The binder covered a patch of the target, a DUF4286 domain-containing protein from Porphyromonas, where helices lie beside β-strands. This surface offered hydrophobic side chains, acidic residues and exposed strand backbone.

Target sequence: MDKYIYNITFHVSKAVSKEVLEYIKTSLIPIWNGYSHWDTPRLMRVHTPQEDVEAFALQYEVKSIDRLSEFNEHTDKALLLLLDAYPQKVMPFSVLMQEEVWDA

The starting binder was a 126-residue nanobody: QVQLVESGGGLVQAGGSLRLSCAVSGRTFGYYSVGWFRQAPGKEREFVAGISWDGANTYVADSAKGRFTISRDNAKNSVYLQMDSLKPEDTALYYCAALLGNFYGDSADEYLYRYWGQGTQVTVSS

Backbone model:
């Protein structure tokens, strides 16, 4: 099964983490869902030992690698607006993951 | 939209050096990580080197380690690939590509890069 997870993790200064999380929930996710045909995302707080930073991981299940092209200028703009609103306080990190199959 | 233009390719003797440049359009350059990829005739496109948006992290493919260095100048909206000790097997069309935000670990995953240049030819003669 060609199941991919697009993961973007936001490392956010604690000073603005509540505002940034709210933007992710109320603006970024709705916009991304509206311009992509991916499954409903998972949004997770990532426990990190790093002081003064909070981390939030947003994951979309992508049925095939070709569906990554559904990200476009509109989805990028929503992320750019977040970065502009909190200069140098929000660091997004993207990775593509693929499930490994094993016998359980 | 983001547009990328490569330059600096050309013909060089084995053992020589070239510096490739990737000019990235727009005021949003500082939000993009940049990777260099290359494709030789009849081969799949392969990752060469990548640099995170803030320049804090760089990765160089094993085939280029110790010979190629990637850097960025956000004031000039440019990323550079310094290629030293060039070999005939480095002959390829070199592309720069941009990814919004940073990357973890292996930045070789071309599917994360949304914007691509048209490429600049590097030819290394023996």
């Amino acid at each position: 099964m060609d199941k991919y997870i697009y993961n973007i993790t936001f490392h956010v200064s604690k000073a603005v983490s509540k505002e940034v999380l709210e933007y992710i929930k109320t603006s970024l996710i709705p916009i991304w869902n509206g311009y992509s045909h991916w499954d409903t995302p998972r949004l997770m707080r990532v426990h990190t030992p790093q002081e003064d930073v909070e981390a939030f991981a947003l994951q979309y299940e992508v049925k095939s690698i070709d569906r990554l092209s559904e990200f476009n200028e509109h989805t990028d703009k929503a992320l750019l607006l977040l970065l502009d609103a909190y200069p140098q306080k929000v660091m997004p990190f993207s990775v593509l993951m693929q499930e490994e199959v094993w016998d359980a | 939209q983001v547009q990328l233009v490569e330059s600096g390719g050309g013909l060089v003797q084995a053992g020589g050096s070239l510096r490739l440049s990737c000019a990235v359009s727009g005021r949003t350059f500082g939000y993009y990580s940049v990777g260099w990829f290359r494709q030789a005739p009849g081969k799949e496109r392969e990752f060469v080197a990548g640099i995170s948006w803030d320049g804090a992290n760089t990765y160089v493919a094993d085939s280029a380690k110790g010979r190629f260095t990637i850097s960025r100048d956000n004031a000039k909206n440019s990323v550079y690939l310094q290629m030293d000790s060039l070999k005939p097997e480095d002959t390829a069309l070199y592309y720069c590509a941009a990814l919004l935000g940073n990357f973890y670990g292996d930045s070789a995953d071309e599917y994360l890069y949304r914007y691509w240049g048209q490429g600049t030819q590097v030819t290394v003669s023996s």

Residues are numbered sequentially along each chain, without an antibody numbering scheme. All structures and changes in binding came from computational prediction, not laboratory measurement. Each step mutated the baseline, the best binder so far, and was compared with it.

## Step 1: Y31I

Y31I ranked far lower than the baseline. In CDR1, the tyrosine had rested against the target's helical L80, L83 and D84 and hydrogen-bonded to D84. The variant could not be placed reliably, but isoleucine lacks both ring and hydroxyl, so either may have mattered.

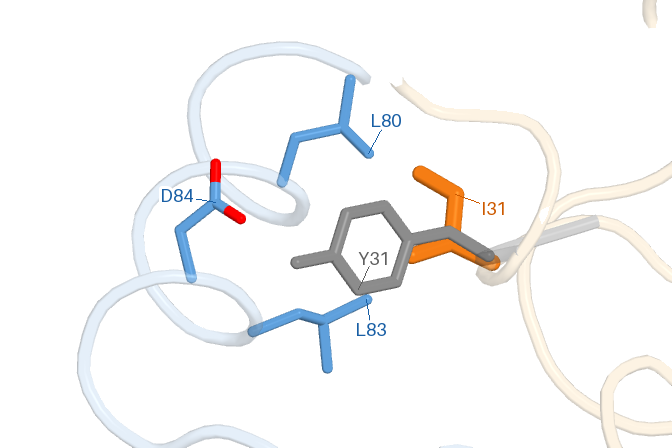
Y31I laid onto the earlier design's pose, with the old side chain gray, the new one orange and target residues L80, L83 and D84 blue. Dashes in these pictures mark polar contacts in a single prediction; the text follows the consensus of the predictions, so the two can differ.

## Step 2: R114K

R114K, in CDR3, left the ranking about level. Like arginine, lysine touched the target's F71 and formed a salt bridge with D76, and it added hydrogen bonds to the backbone of F71 and N72. Either long, positive side chain seemed to serve, and the baseline kept arginine.

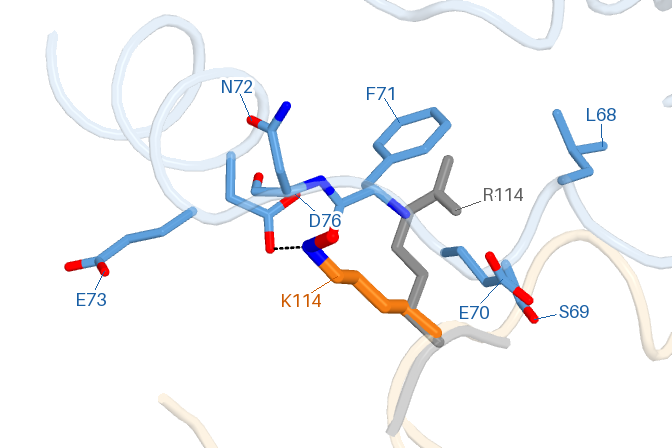
R114K with target residues including F71, N72 and D76.

## Step 3: D109R

D109R was predicted to impair binding. The CDR3 aspartate had leaned on the target's L96, whereas arginine found no lasting partner. No salt bridge was lost, so the contacts do not reveal whether size or charge was responsible.

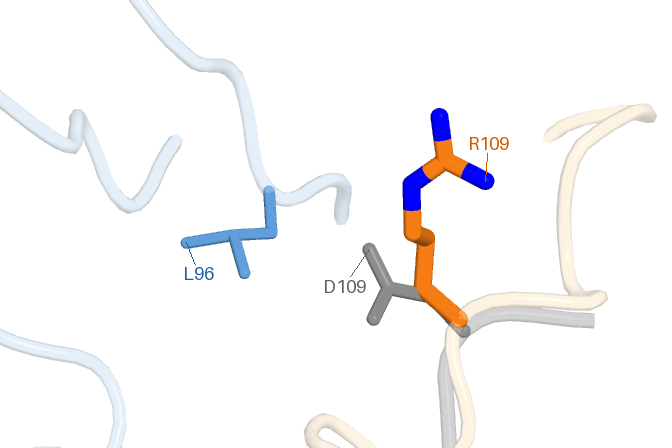
D109R beside target residue L96.

## Step 4: Y31I, N102S, Y111M

Together, Y31I, N102S and Y111M ranked far worse. In CDR3, N102 had paired its backbone with the target's P92 and S94, while Y111 had covered I65, L68 and L96. No dependable pose emerged. Y31I had been very costly alone, so this said little about the other mutations.

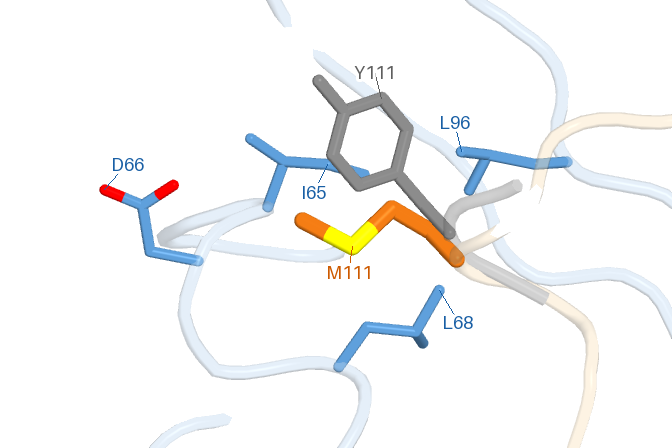
Y111M with target residues I65, D66, L68 and L96.

## Step 5: R114I

The prediction for R114I was a less stable complex. Isoleucine touched the target's L68 and N72 in place of F71 and D76, giving up the salt bridge. Binder Y32 gained a hydrogen bond to D76, but N102 lost its backbone bond to target S94. Since lysine had been tolerated, charge or reach probably mattered.

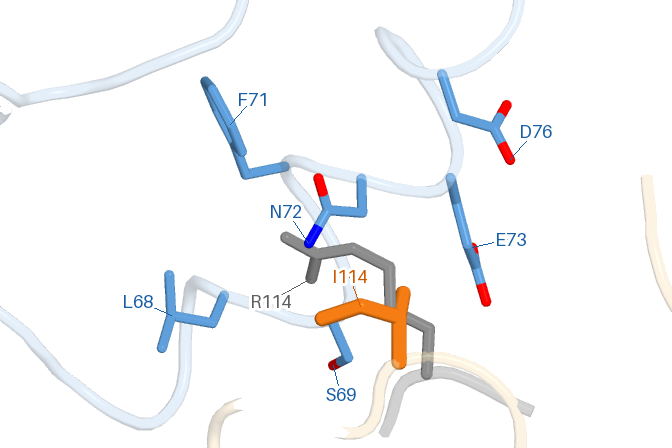
R114I with target residues including L68, F71, N72 and D76.

## Step 6: N102V

N102V alone was predicted to impair binding severely. Asparagine had lain against the target's F93 while bonding through its backbone to P92 and S94. Valine has the same backbone groups, and with no trustworthy pose for the variant, the contacts leave the loss unexplained.

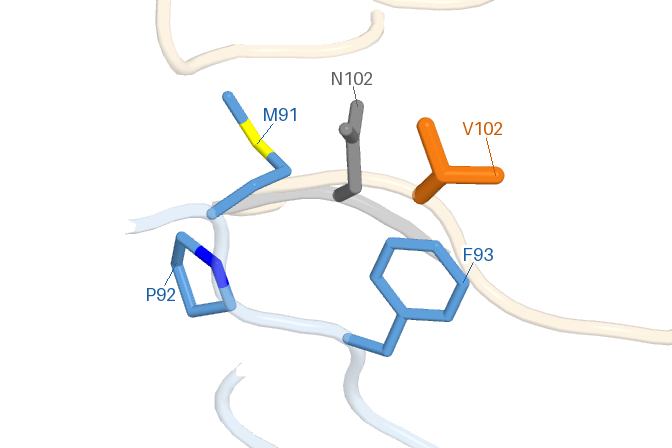
N102V near target residues M91, P92 and F93.

## Step 7: L100F

With L100F, the design ranked lower. The CDR3 leucine had nestled against the target's D76, L79 and L80; phenylalanine met L79, L83 and P92 instead. Binder N102 also lost its backbone bond to target S94, suggesting that the bulkier ring disturbed the loop's fit along the strand.

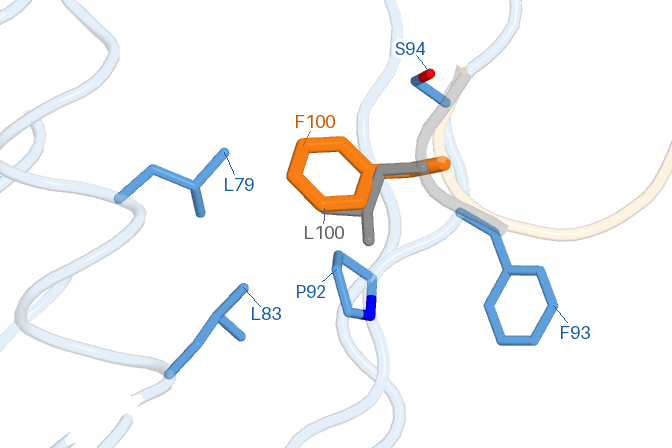
L100F, with the old binder laid onto the new pose, among target residues L79, L83, P92, F93 and S94.

## Step 8: F103D

F103D was predicted to destabilize the complex. The CDR3 phenylalanine had only grazed the target's F93 and S94. Aspartate made firmer contact with F93, but the binder shifted. Its Y31 left target L80 and D84 for M91 and the L83 backbone, while its R27 gained a salt bridge to D84. F103 may have helped indirectly, by shaping the loop.

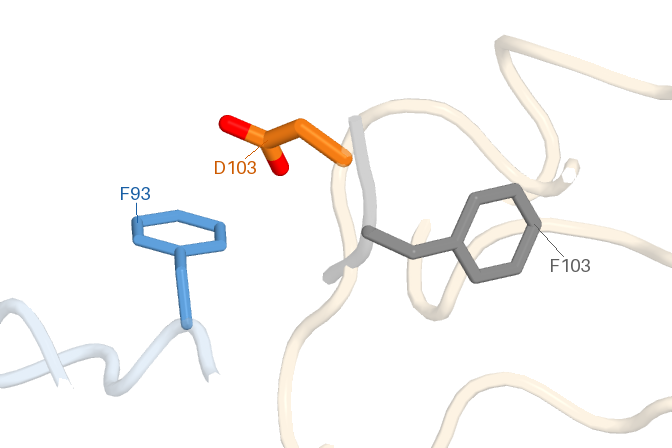
F103D beside target residue F93, with the old binder laid onto the new pose.

## Step 9: Y32G, N102G, R114L

The combination of Y32G, N102G and R114L ranked worse. G32 lost the tyrosine's light contact with target D76 and L80. G102 kept the backbone bonds but left F93, and L114 touched F71 and bonded to N72 through its backbone, without a salt bridge. Binder Y31 also let go of target L80 and D84. No single cause could be isolated.

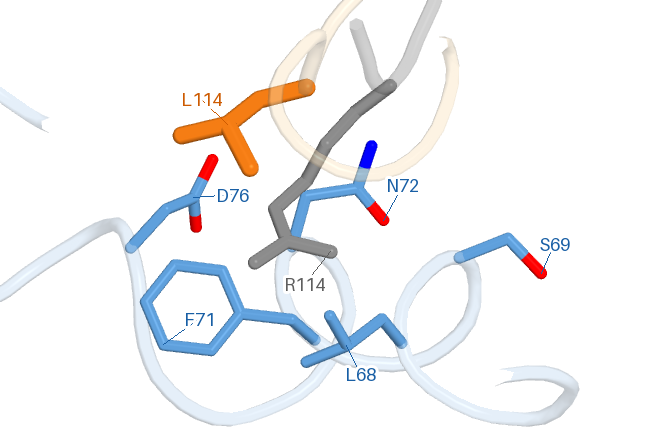
R114L with target residues including F71, N72 and D76.

## Step 10: W53S

W53S was predicted to improve binding and became the baseline. The CDR2 tryptophan had pressed against the target's M91 and P92, whereas serine made no persistent contact. Elsewhere, binder R27 gained a salt bridge to target D84. Removing the large ring may have let the binder settle more favorably, a reminder that a contact is not necessarily a benefit.

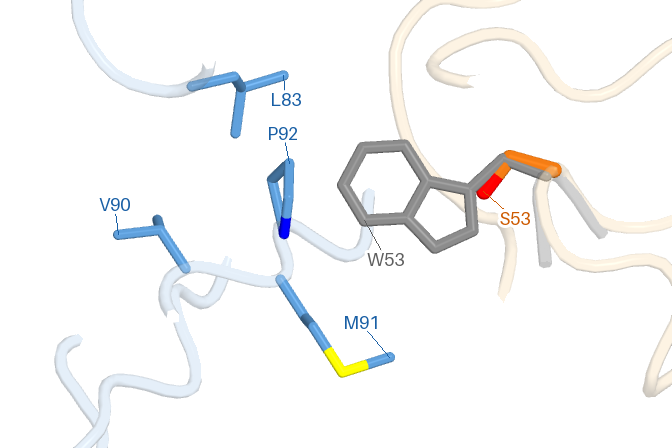
W53S near target residues L83, V90, M91 and P92.

## Step 11: N102G, Y104I, Y111K

N102G, Y104I and Y111K together ranked far below the new baseline. G102 lost contact with the target's F93 and the backbone bond to S94, while I104, like tyrosine, touched F93 and V95. K111 stayed on target I65 and formed a salt bridge with D66, but binder D109 left target L96. The new charge pair evidently did not offset the other changes.

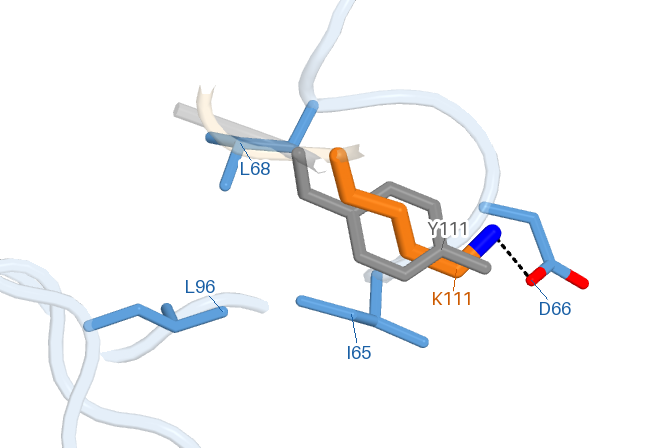
Y111K with target residues I65, D66, L68 and L96.

## Step 12: D54A, L100I, L112V

A large predicted loss of binding followed D54A, L100I and L112V. Position 54 had no regular partner before or after, and I100 kept leucine's contacts. L112, in CDR3, had spanned the target's Y6, S94, V95 and L96, but the shorter valine only brushed L96. That makes L112V the likeliest cause, though it was not tested alone.

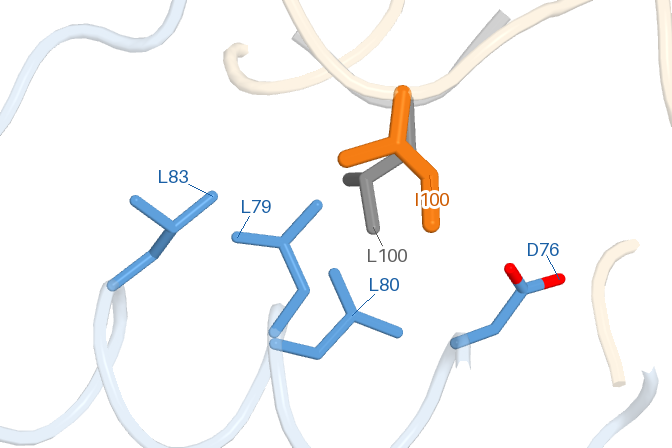
L100I against target residues D76, L79, L80 and L83.

## Step 13: T28V, N102Y, R114Y

The variant carrying T28V, N102Y and R114Y ranked much lower. In the baseline, T28 touched the target's L80 and N102 paired with the strand. R114 by now lay against target N72 and hydrogen-bonded to T75, without its earlier salt bridge. The variant's placement was too uncertain to show which change did the harm.

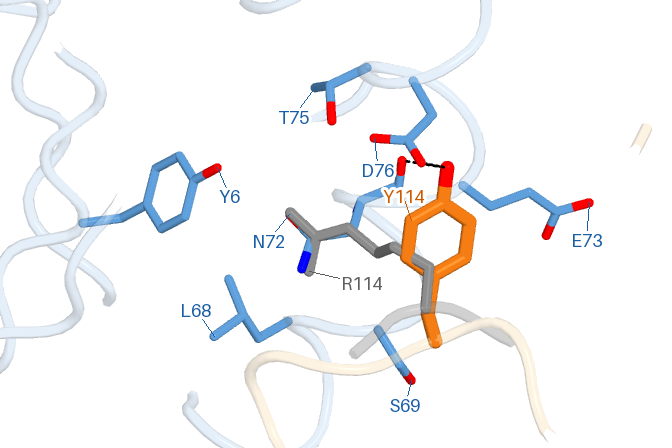
R114Y with target residues including N72, T75 and D76.

## Step 14: D54F

D54F left predicted binding essentially unchanged. The CDR2 aspartate had stood clear of the target, whereas phenylalanine reached its Q88, and binder Q1 gained a hydrogen bond to target E73. These peripheral additions apparently counted for little, and the mutation was not kept.

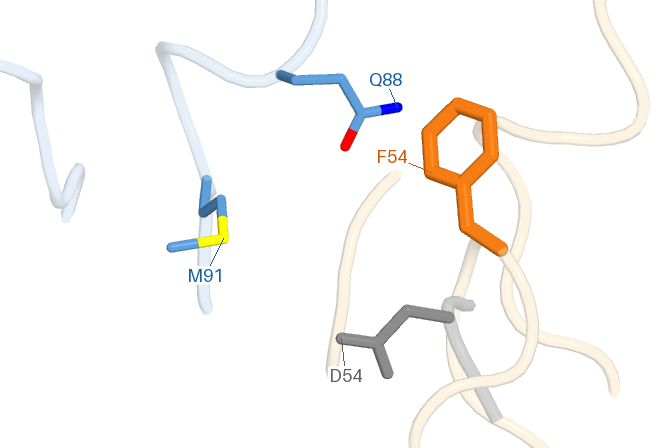
D54F near target residues Q88 and M91.

## Step 15: T28R, G30N, G101A

T28R, G30N and G101A were together predicted to stabilize the complex, and all three entered the baseline. Threonine had touched the target's L80; arginine instead formed a salt bridge with D84, replacing the one from binder R27. Position 30 remained without a steady partner. Glycine 101 had only skimmed target P92, but alanine's methyl group let it sit against P92 and F93. Binder Y104 also gained a hydrogen bond to target T9. Both charge pairing and a snugger fit are plausible contributors.

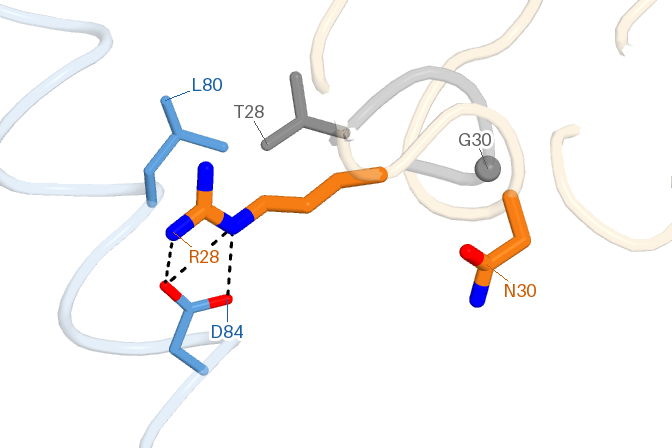
T28R and G30N with target residues L80 and D84.

## Step 16: R28M, N102V, Y104L

R28M, N102V and Y104L ranked far worse as a set. M28 touched the target's L80, L83 and D84 but ceded the salt bridge to binder R27. L104 lost target T9 and V95, gaining a backbone bond to S94. Binder Y31 lost target L80 and its hydrogen bond to D84. V102 kept the strand pairing, so valine's earlier cost cannot simply be put down to an inability to form those bonds.

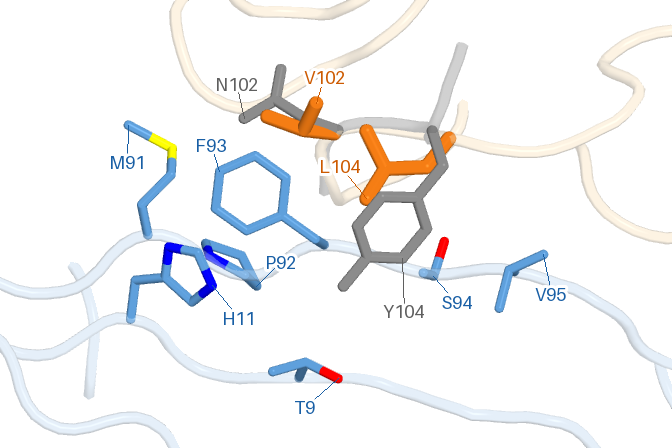
N102V and Y104L with target residues including T9, P92, F93, S94 and V95.

## Step 17: F103L, Y104R, Y111R

Combining F103L, Y104R and Y111R was predicted to impair binding. L103, like phenylalanine, hardly met the target. R104 kept target F93 but lost T9 and V95, while R111 added Y4 and L96 to the tyrosine's contact with I65. Binder N102 lost its backbone bond to target S94. Positive charges may have suited these largely hydrophobic surroundings poorly.

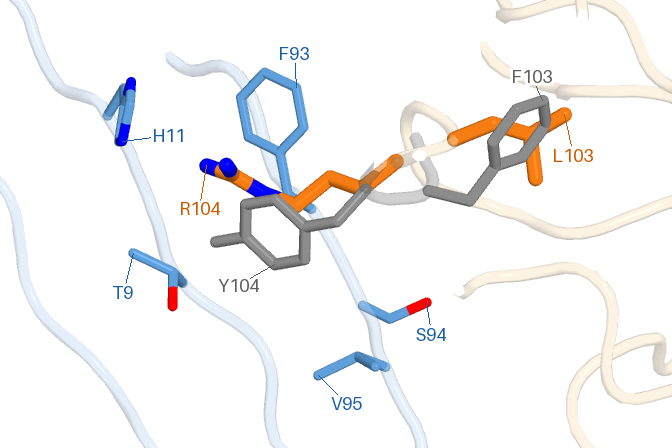
Y104R and F103L with target residues T9, H11, F93, S94 and V95.

## Step 18: N102D, D109Y, Y111F

N102D, D109Y and Y111F were predicted to destabilize the complex greatly. D102 and Y109 kept their predecessors' contacts, while F111 loosened its hold on the target's I65. Binder Y104 lost its hydrogen bond to target T9, and binder L112 left target V95. A negative charge beside target F93 could have been costly, but these modest contact changes do not settle the cause.

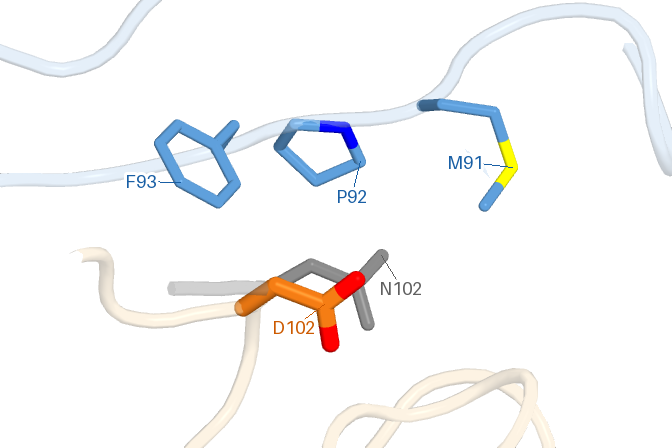
N102D near target residues M91, P92 and F93.

## Step 19: R114K

Tried on this later baseline, R114K again ranked about the same and was not kept. Arginine had touched the target's F71 and N72; lysine touched S69 and F71. Neither bridged to D76 here, so any preference for these side chains probably did not depend on one fixed ion pair.

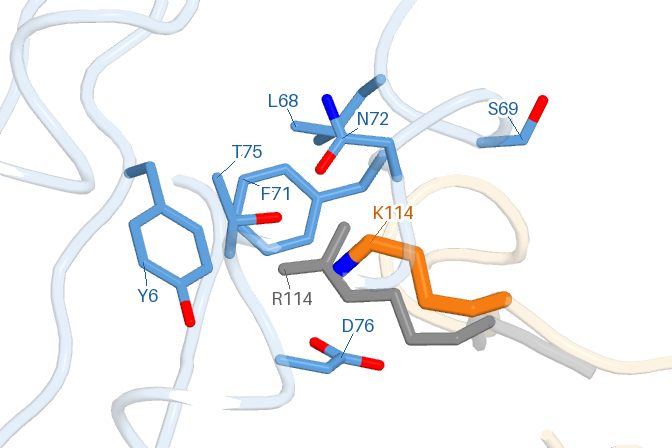
R114K with target residues including S69, F71, N72 and D76.

## The resulting design

The best design came from step 15 and carried T28R, G30N, W53S and G101A. It ranked far higher than the start, and its interface was predicted with moderate confidence.

Final sequence: QVQLVESGGGLVQAGGSLRLSCAVSGRRFNYYSVGWFRQAPGKEREFVAGISSDGANTYVADSAKGRFTISRDNAKNSVYLQMDSLKPEDTALYYCAALLANFYGDSADEYLYRYWGQGTQVTVSS

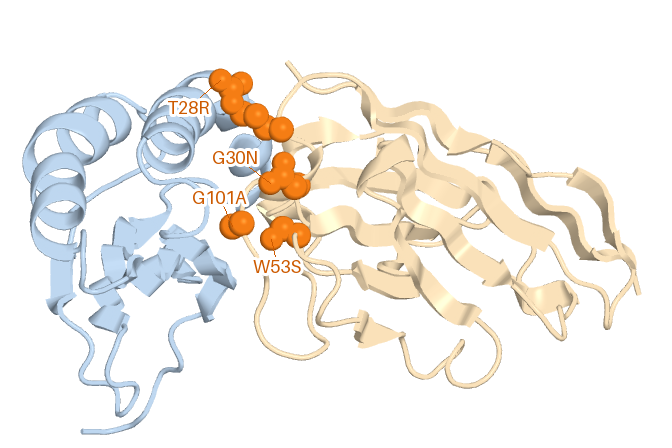
The final complex, with the target pale blue, the binder pale orange and side chains that differ from the start as orange spheres.

## What the target wants from a binder

Along the target's helices, the predictions favored tyrosine at binder position 31, covering L80 and L83 and hydrogen-bonding to D84. They also favored leucine over phenylalanine at 100, and arginine or lysine at 114, near target F71 and N72. Binder Y115 hydrogen-bonded to target D76 but was never varied.

Along the target's strands, they favored asparagine at binder position 102, with its backbone paired to P92 and S94. Every variant that replaced it ranked lower, though only valine was tested alone. F103 and D109 each outranked the one replacement tried singly. Support for R28 opposite target D84, A101 against P92 and F93, Y104 by T9, Y111 on I65 and L112 on Y6 and V95 came only from combined mutations.

The predictions preferred serine to bulky tryptophan at 53 and disfavored isoleucine at 31 or 114. They also argued against chasing new contacts that displace Y31 or loosen CDR3 from the target's strand.